Design review of a minibinder for a Sphingobacteriales MerR family transcriptional regulator

Target sequence: MKTEHVITVHDFCIYNDVEYAFIDHLQEAGIIEVTIINETTCIPVPEIQKIERLARLHTQLEVNTPGILVIDGLLDKVDNMRQEIAELRTRLRLYEDR

Starting binder sequence: NKKGSSSAFAKLVDEDDLEELIDKVAKVLRKLKKQGKGAADIPDKDLEFILAGHAHLLDKYGLQDNKEEAEDFFAEIFAAAVKKANS

This is the structural model for those sequences.
Amino acid sequence: MKTEHVITVHDFCIYNDVEYAFIDHLQEAGIIEVTIINETTCIPVPEIQKIERLARLHTQLEVNTPGILVIDGLLDKVDNMRQEIAELRTRLRLYEDR
Amino acid sequence: NKKGSSSAFAKLVDEDDLEELIDKVAKVLRKLKKQGKGAADIPDKDLEFILAGHAHLLDKYGLQDNKEEAEDFFAEIFAAAVKKANS
Repeated sequence: MKTEHVITVHDFCIYNDVEYAFIDHLQEAGIIEVTIINETTCIPVPEIQKIERLARLHTQLEVNTPGILVIDGLLDKVDNMRQEIAELRTRLRLYEDR
Repeated sequence: NKKGSSSAFAKLVDEDDLEELIDKVAKVLRKLKKQGKGAADIPDKDLEFILAGHAHLLDKYGLQDNKEEAEDFFAEIFAAAVKKANS
């Protein structure tokens, strides 16, 4: 039923030059959900782009893990507010435009 | 592996304009920290203000058409603000 396209946490950490603890912290914070396949911890491919952005902030801009958690929370709030604004604008156009 | 690399938009925006927005975000983060609150508890008014500042910079510099770069730019602003709020 649930066949997922995944990358192992091991491979992700190698490709992105991050430690396993980084992934553990993101999982503990609920930022990512991992999947276990044959006793191997994997990351679903749809989550990869988000996690790669967070990894770049950690490695390239030297943001520590607590800071990454804050940034993720802020980006989520921004996305939610953008969606709300877009929905309100759509309702206004339908109401005001012919 | 380059240290300290930033989004392409951060390099195009005047440093004073960029720092102004970073400072606004850092002030909000310090306020939340004093209250024992996290990013999920940011008041809508503060978030709207931050969003408006980001949109203003994209518009002033004609950068609104590249959504992926705009997202990296926003993330970099937040990263700088987090560091400033903690220093």

All structures and binding outcomes here come from computation, and none has been measured.

Round 1. Following L29D/A39G, the complex shows impaired predicted binding, and the starting design remains the parent sequence. Binder A39, in a loop, rests against target G73 and L74, whereas G39 only grazes target L69 and V70. In binder helix 2, L29 brushes target V70 and L74, and D29 keeps only the first. Removing a methyl group and putting a charge beside this nonpolar patch could both be costly, but their effects cannot be separated.

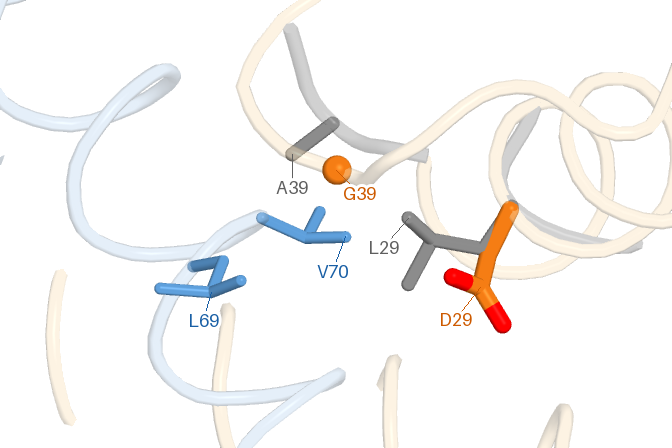
L29D/A39G near target L69 and V70, with the old binder laid onto the new pose; old side chains are gray, new ones orange and target residues blue. Dashes in these pictures mark polar contacts in a single prediction; a bond that most other predictions lack is treated as absent in the text.

Round 2. Judged against the parent sequence, L47R/L51W confers greatly diminished predicted binding and is dropped. Both leucines sit in binder helix 3, L47 against target K77 and M81, and L51 against target V78 and M81. The variant has no reliable modelled placement, so its contacts are unknown. Arginine may be repelled by target K77, and tryptophan may be too large for the space.

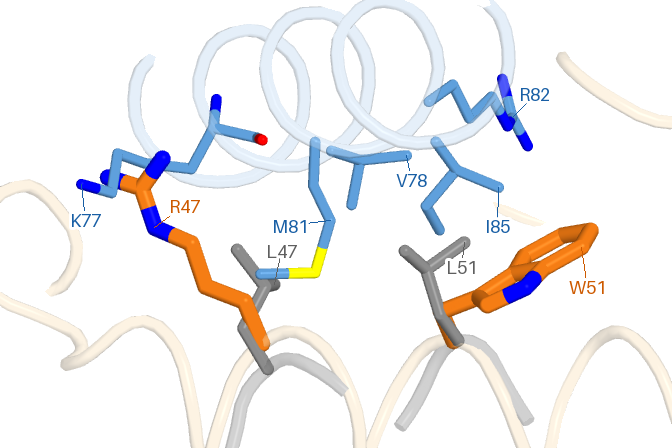
L47R/L51W laid onto the earlier pose, with target K77, V78, M81, R82 and I85.

Round 3. Per the model, binding after K67R moves sharply downward, and the parent sequence stays. K67, in binder helix 4, has no lasting contact with the target, and the variant cannot be placed with confidence. The contacts do not explain so large a loss from a replacement that preserves charge.

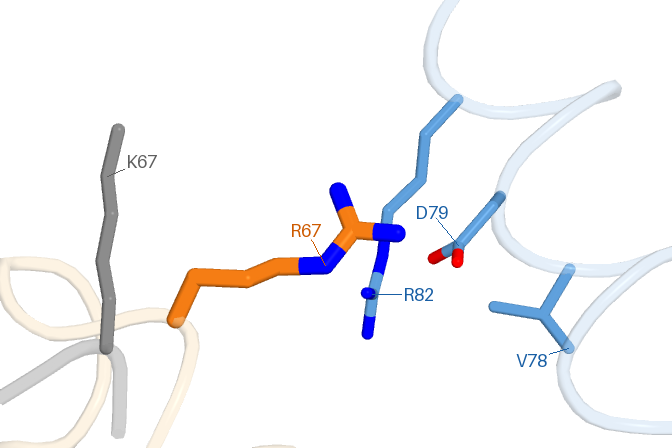
K67R laid onto the earlier pose, near target V78, D79 and R82.

Round 4. Let's talk about L51A. It leaves predicted binding about the same and is not kept. Binder L51 reaches target V78 and M81, while alanine touches only M81, and the binder shifts its position. Leucine's full bulk seems dispensable here, perhaps because the shift compensates for the shorter side chain.

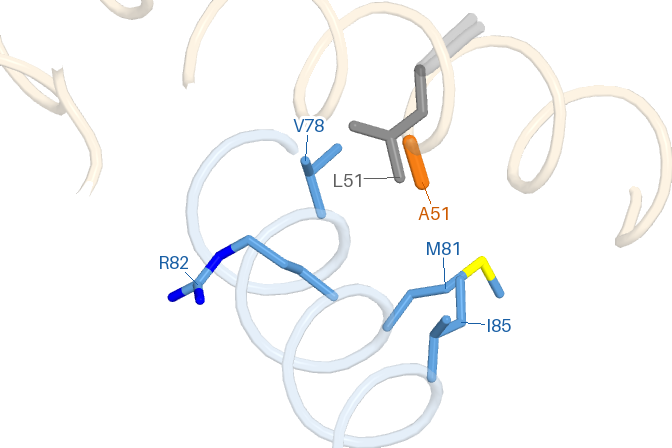
L51A beside target V78, M81, R82 and I85.

Round 5. If the binder undergoes A39P, its complex is predicted to form more readily, and this variant becomes the parent sequence. Proline retains alanine's contacts with target G73 and L74 and adds target V70, while binder L47 gains target V78. The ring probably suits this patch by supplying more nonpolar surface and stiffening the loop. That reading also fits round 1, where small, flexible glycine was part of a less favored variant.

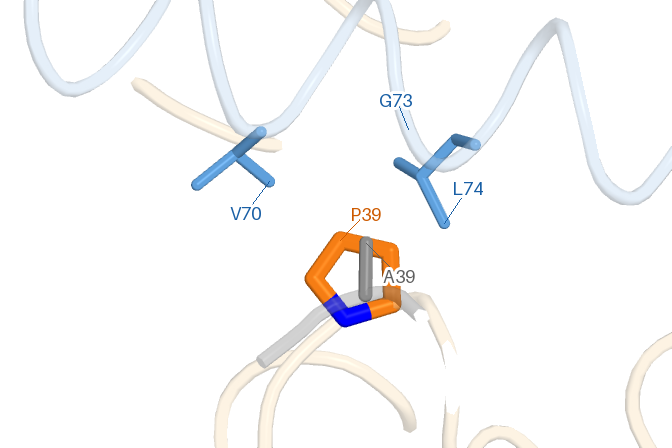
A39P with target V70, G73 and L74.

Round 6. The complex with the D44M variant is predicted to bind far less tightly than the parent sequence does, so the replacement is dropped. D44, in binder helix 3, lies against target M81, but methionine meets target G73 and K77 in a shifted pose. Binder E48 gains a salt bridge to target K77, and binder L58 reaches target M81. However, binder P39 loses target G73 and L74, and binder L29 also loses L74. Giving up that nonpolar patch likely outweighs the gains.

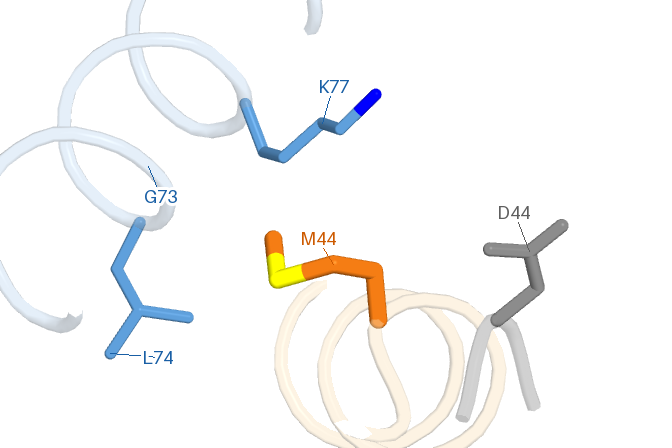
D44M with target G73, L74 and K77, the old binder laid onto the new pose.

Round 7. Following D44V/E68D, the complex shows severely impaired predicted binding, and neither replacement is kept. In the parent sequence, binder D44 touches target M81, and E68 in binder helix 4 lies against target Q49 and hydrogen bonds to it. No dependable pose emerges for the variant. A second nonpolar residue at position 44 faring badly suggests that aspartate matters there, though E68D may contribute.

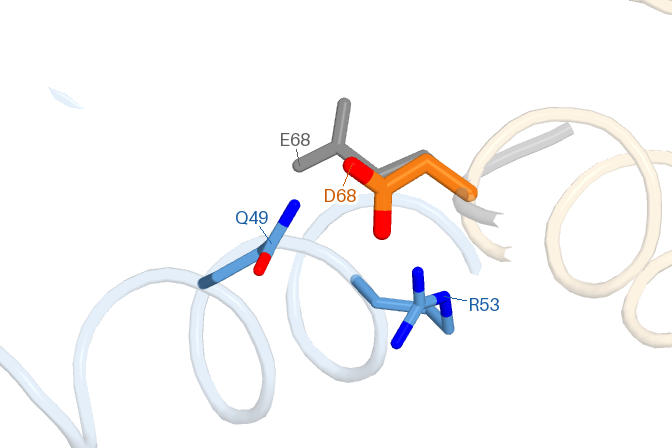
E68D laid onto the earlier pose, with target Q49 and R53.

Round 8. Judged against the parent sequence, E48L/E68M confers essentially no change in predicted binding and is not carried forward. Leucine at binder position 48 touches target M81, just as glutamate does. Binder M68 stays against target Q49 but gives up the hydrogen bond. Neither carboxylate appears essential, although opposing effects could be cancelling.

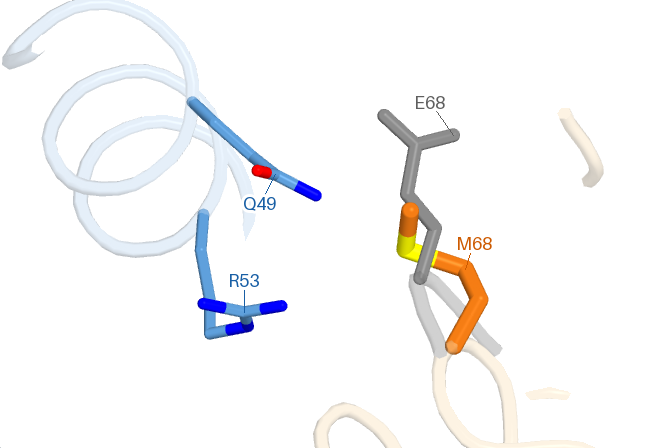
E68M with target Q49 and R53.

Round 9. Per the model, binding after H54Q moves steeply downward, leaving the parent sequence in place. H54, in binder helix 3, only skims target R82, while glutamine hydrogen bonds to it. Salt bridges also appear from binder D44 to target K77 and from binder K67 to target D79. Yet binder L29 and P39 lose the same contacts as in round 6. The new polar pairings appear to be poor compensation for leaving target G73 and L74.

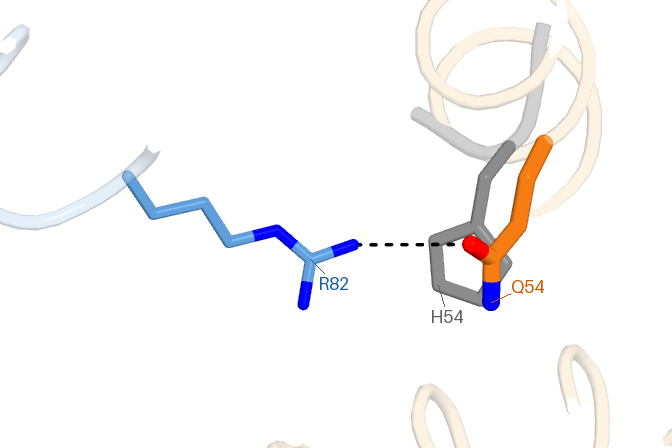
H54Q beside target R82.

Round 10. Let's talk about D16K/L51E. It badly hurts predicted binding and is discarded. Binder position 16, in helix 2, has no persistent target contact with either residue. Binder L51 by now touches target V78, M81 and R82; glutamate keeps V78 and forms a salt bridge with R82 but loses M81. Binder L29 and P39 again lose their hold around target L74. Since alanine is tolerated at position 51, charge is a likelier problem than lost bulk, although D16K is not excluded.

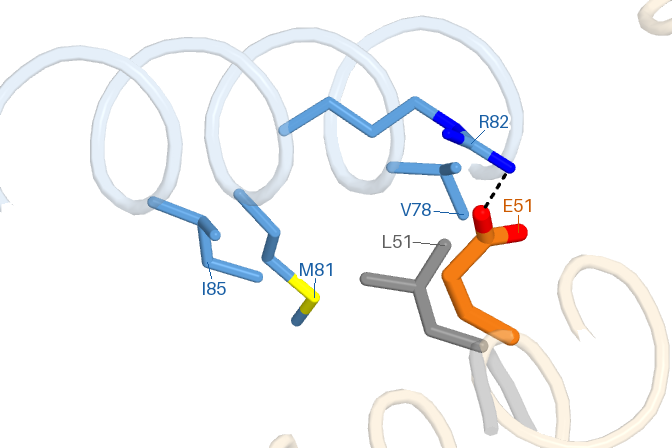
L51E among target V78, M81, R82 and I85.

Round 11. If the binder undergoes L51D/V82S, its complex is expected to form much less readily, so the parent sequence stands. Like glutamate, binder D51 keeps target V78, pairs with target R82 and loses target M81. In binder helix 4, V82 sits against target V70 and I71, whereas serine makes no sustained contact. The binder moves, and its L29 and P39 again let go of target L74. Both replacements put polar groups against nonpolar surface, and either could drive the loss.

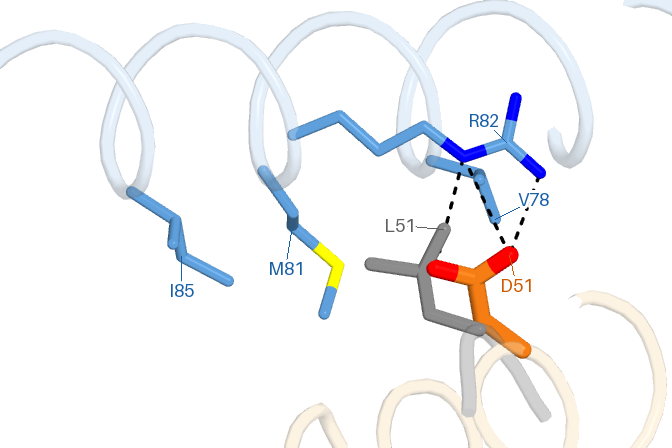
L51D among target V78, M81, R82 and I85.

Round 12. The complex with the L58E variant is predicted to bind more tightly, and the variant becomes the parent sequence. L58, in binder helix 3, has no regular target partner, while glutamate forms a salt bridge with target R82. Binder H54 settles against target V78 and R82, and binder V25 reaches target L74, though binder I42, L47 and E48 lose target K77, V78 and M81, respectively. Unlike position 51, this site seems able to pair with the arginine without sacrificing a nonpolar contact of its own or dislodging binder P39.

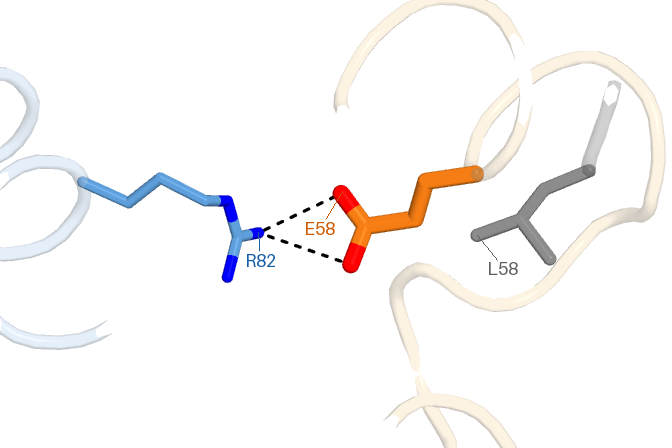
L58E with target R82.

Round 13. Following E58Y/F78L, the complex shows impaired predicted binding, and the variant is set aside. Tyrosine at binder position 58 loses the salt bridge to target R82 and finds no stable substitute, and the surrounding contact changes of round 12 reverse. In binder helix 4, L78 touches target I71, L74 and L75, as F78 does. The missing salt bridge is the more visible explanation, but the smaller leucine may also fill its site less well.

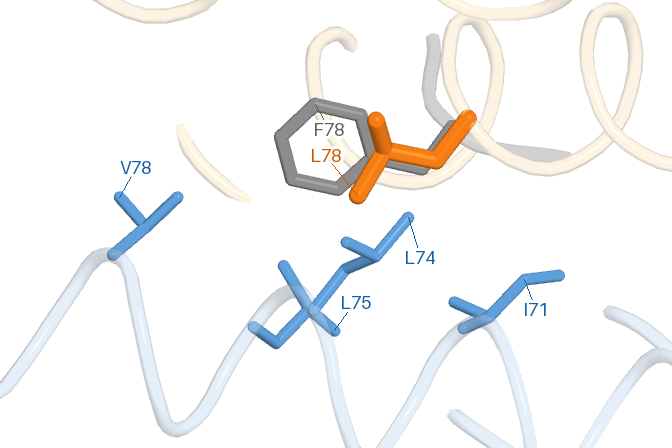
F78L with target I71, L74, L75 and V78.

Round 14. Judged against the parent sequence, E68D/F78Q confers diminished predicted binding and is not kept. Binder D68 preserves the hydrogen bond to target Q49 but no longer lies snugly against it. Binder Q78 still meets target I71, L74 and L75, now bringing an amide among hydrocarbon side chains. That mismatch plausibly costs more than the shortened acid, though neither is tested alone.

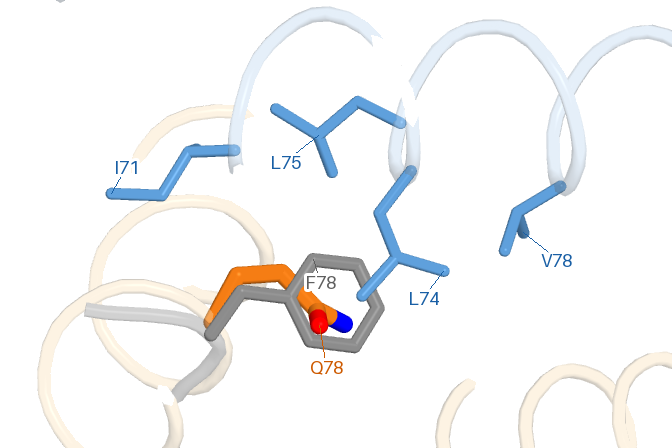
F78Q with target I71, L74, L75 and V78.

Round 15. Per the model, binding after E71L moves neither clearly up nor down, and the parent sequence is retained. E71, in binder helix 4, forms a salt bridge with target R53. Leucine loses that bridge but stays against R53 and also reaches target L75 and D79. Elsewhere, binder S6 gains a hydrogen bond to target R56, while binder V25, L29 and H54 lose contacts. The result looks like an even trade of charge pairing for packing.

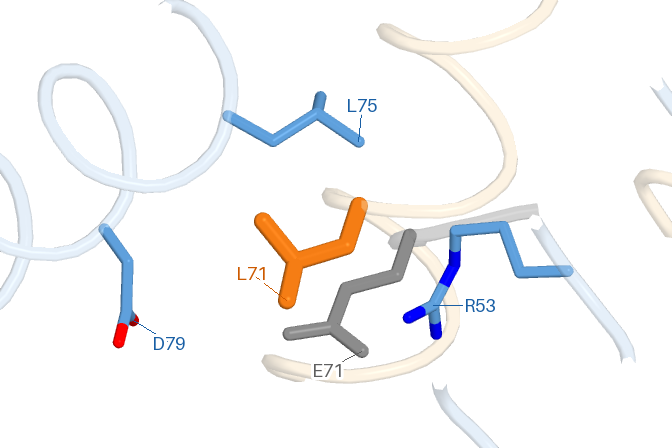
E71L with target R53, L75 and D79.

Round 16. Let's talk about H54L/K83I. It helps predicted binding, and both replacements are carried forward. Binder H54 touches target V78 and R82, while leucine keeps only the nonpolar V78. In binder helix 4, K83 hydrogen bonds to the backbone of target L61, whereas isoleucine rests against V63 in a target loop. Binder F74, A75 and F78 gain target R82, L75 and V78, respectively, and binder V25 loses target L74. Better nonpolar matching probably helps, consistent with polar Q54 faring poorly, but neither replacement can be credited alone.

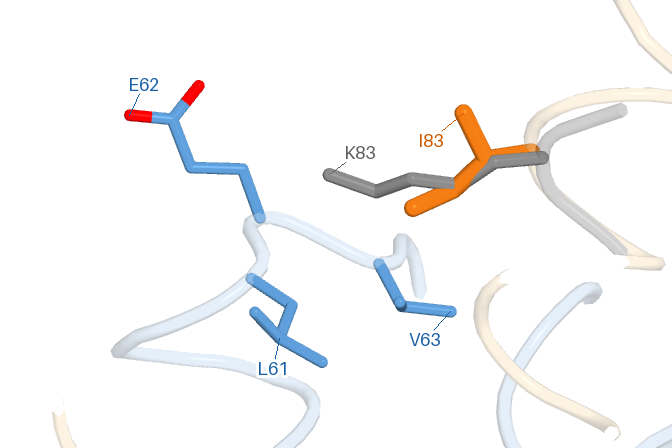
K83I near target L61, E62 and V63.

The best design carries A39P/H54L/L58E/K83I. It has a confidently modelled interface and is predicted to bind far better than the starting design.

Final binder sequence: NKKGSSSAFAKLVDEDDLEELIDKVAKVLRKLKKQGKGPADIPDKDLEFILAGLAHLEDKYGLQDNKEEAEDFFAEIFAAAVIKANS

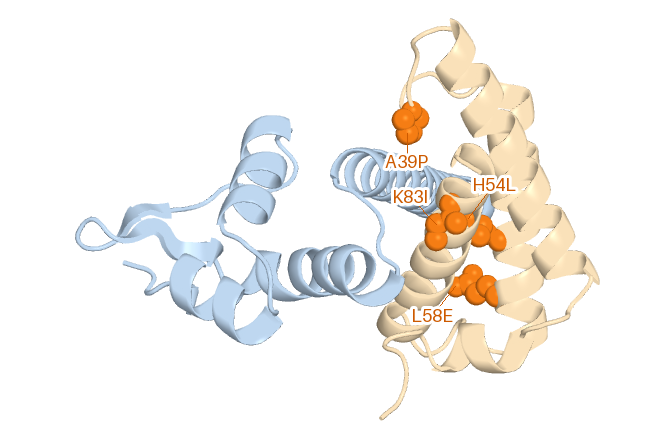
The whole final complex, with the target pale blue, the binder pale orange and side chains that differ from the start as orange spheres.

The predictions favor nonpolar coverage of the target's helical surface from V70 to M81. Binder P39 and L29 cover target V70 and L74, and every variant in which both let go of L74 fares far worse. Binder F78 and V82 supply hydrophobic side chains around target I71, while binder L47, L51 and L54 cover target V78 and M81. Position 51 tolerates alanine, and I83 extends the nonpolar contact to target V63.

Around that surface, the predictions favor an acid at binder position 58 to meet target R82. Binder D72 pairs with target R53 and R56 but is never varied, while binder positions 48, 68 and 71 accept the nonpolar residues described above with little net change. The modelled outcomes argue for keeping binder D44 and K67, and against glutamine at 54. With less certainty, because the replacements come in pairs, they also argue against charge at 29, 47 or 51, tryptophan at 51, glycine at 39, and polar residues at 78 or 82. A new salt bridge or hydrogen bond appears worthwhile only when the nonpolar contacts around target L74 survive it.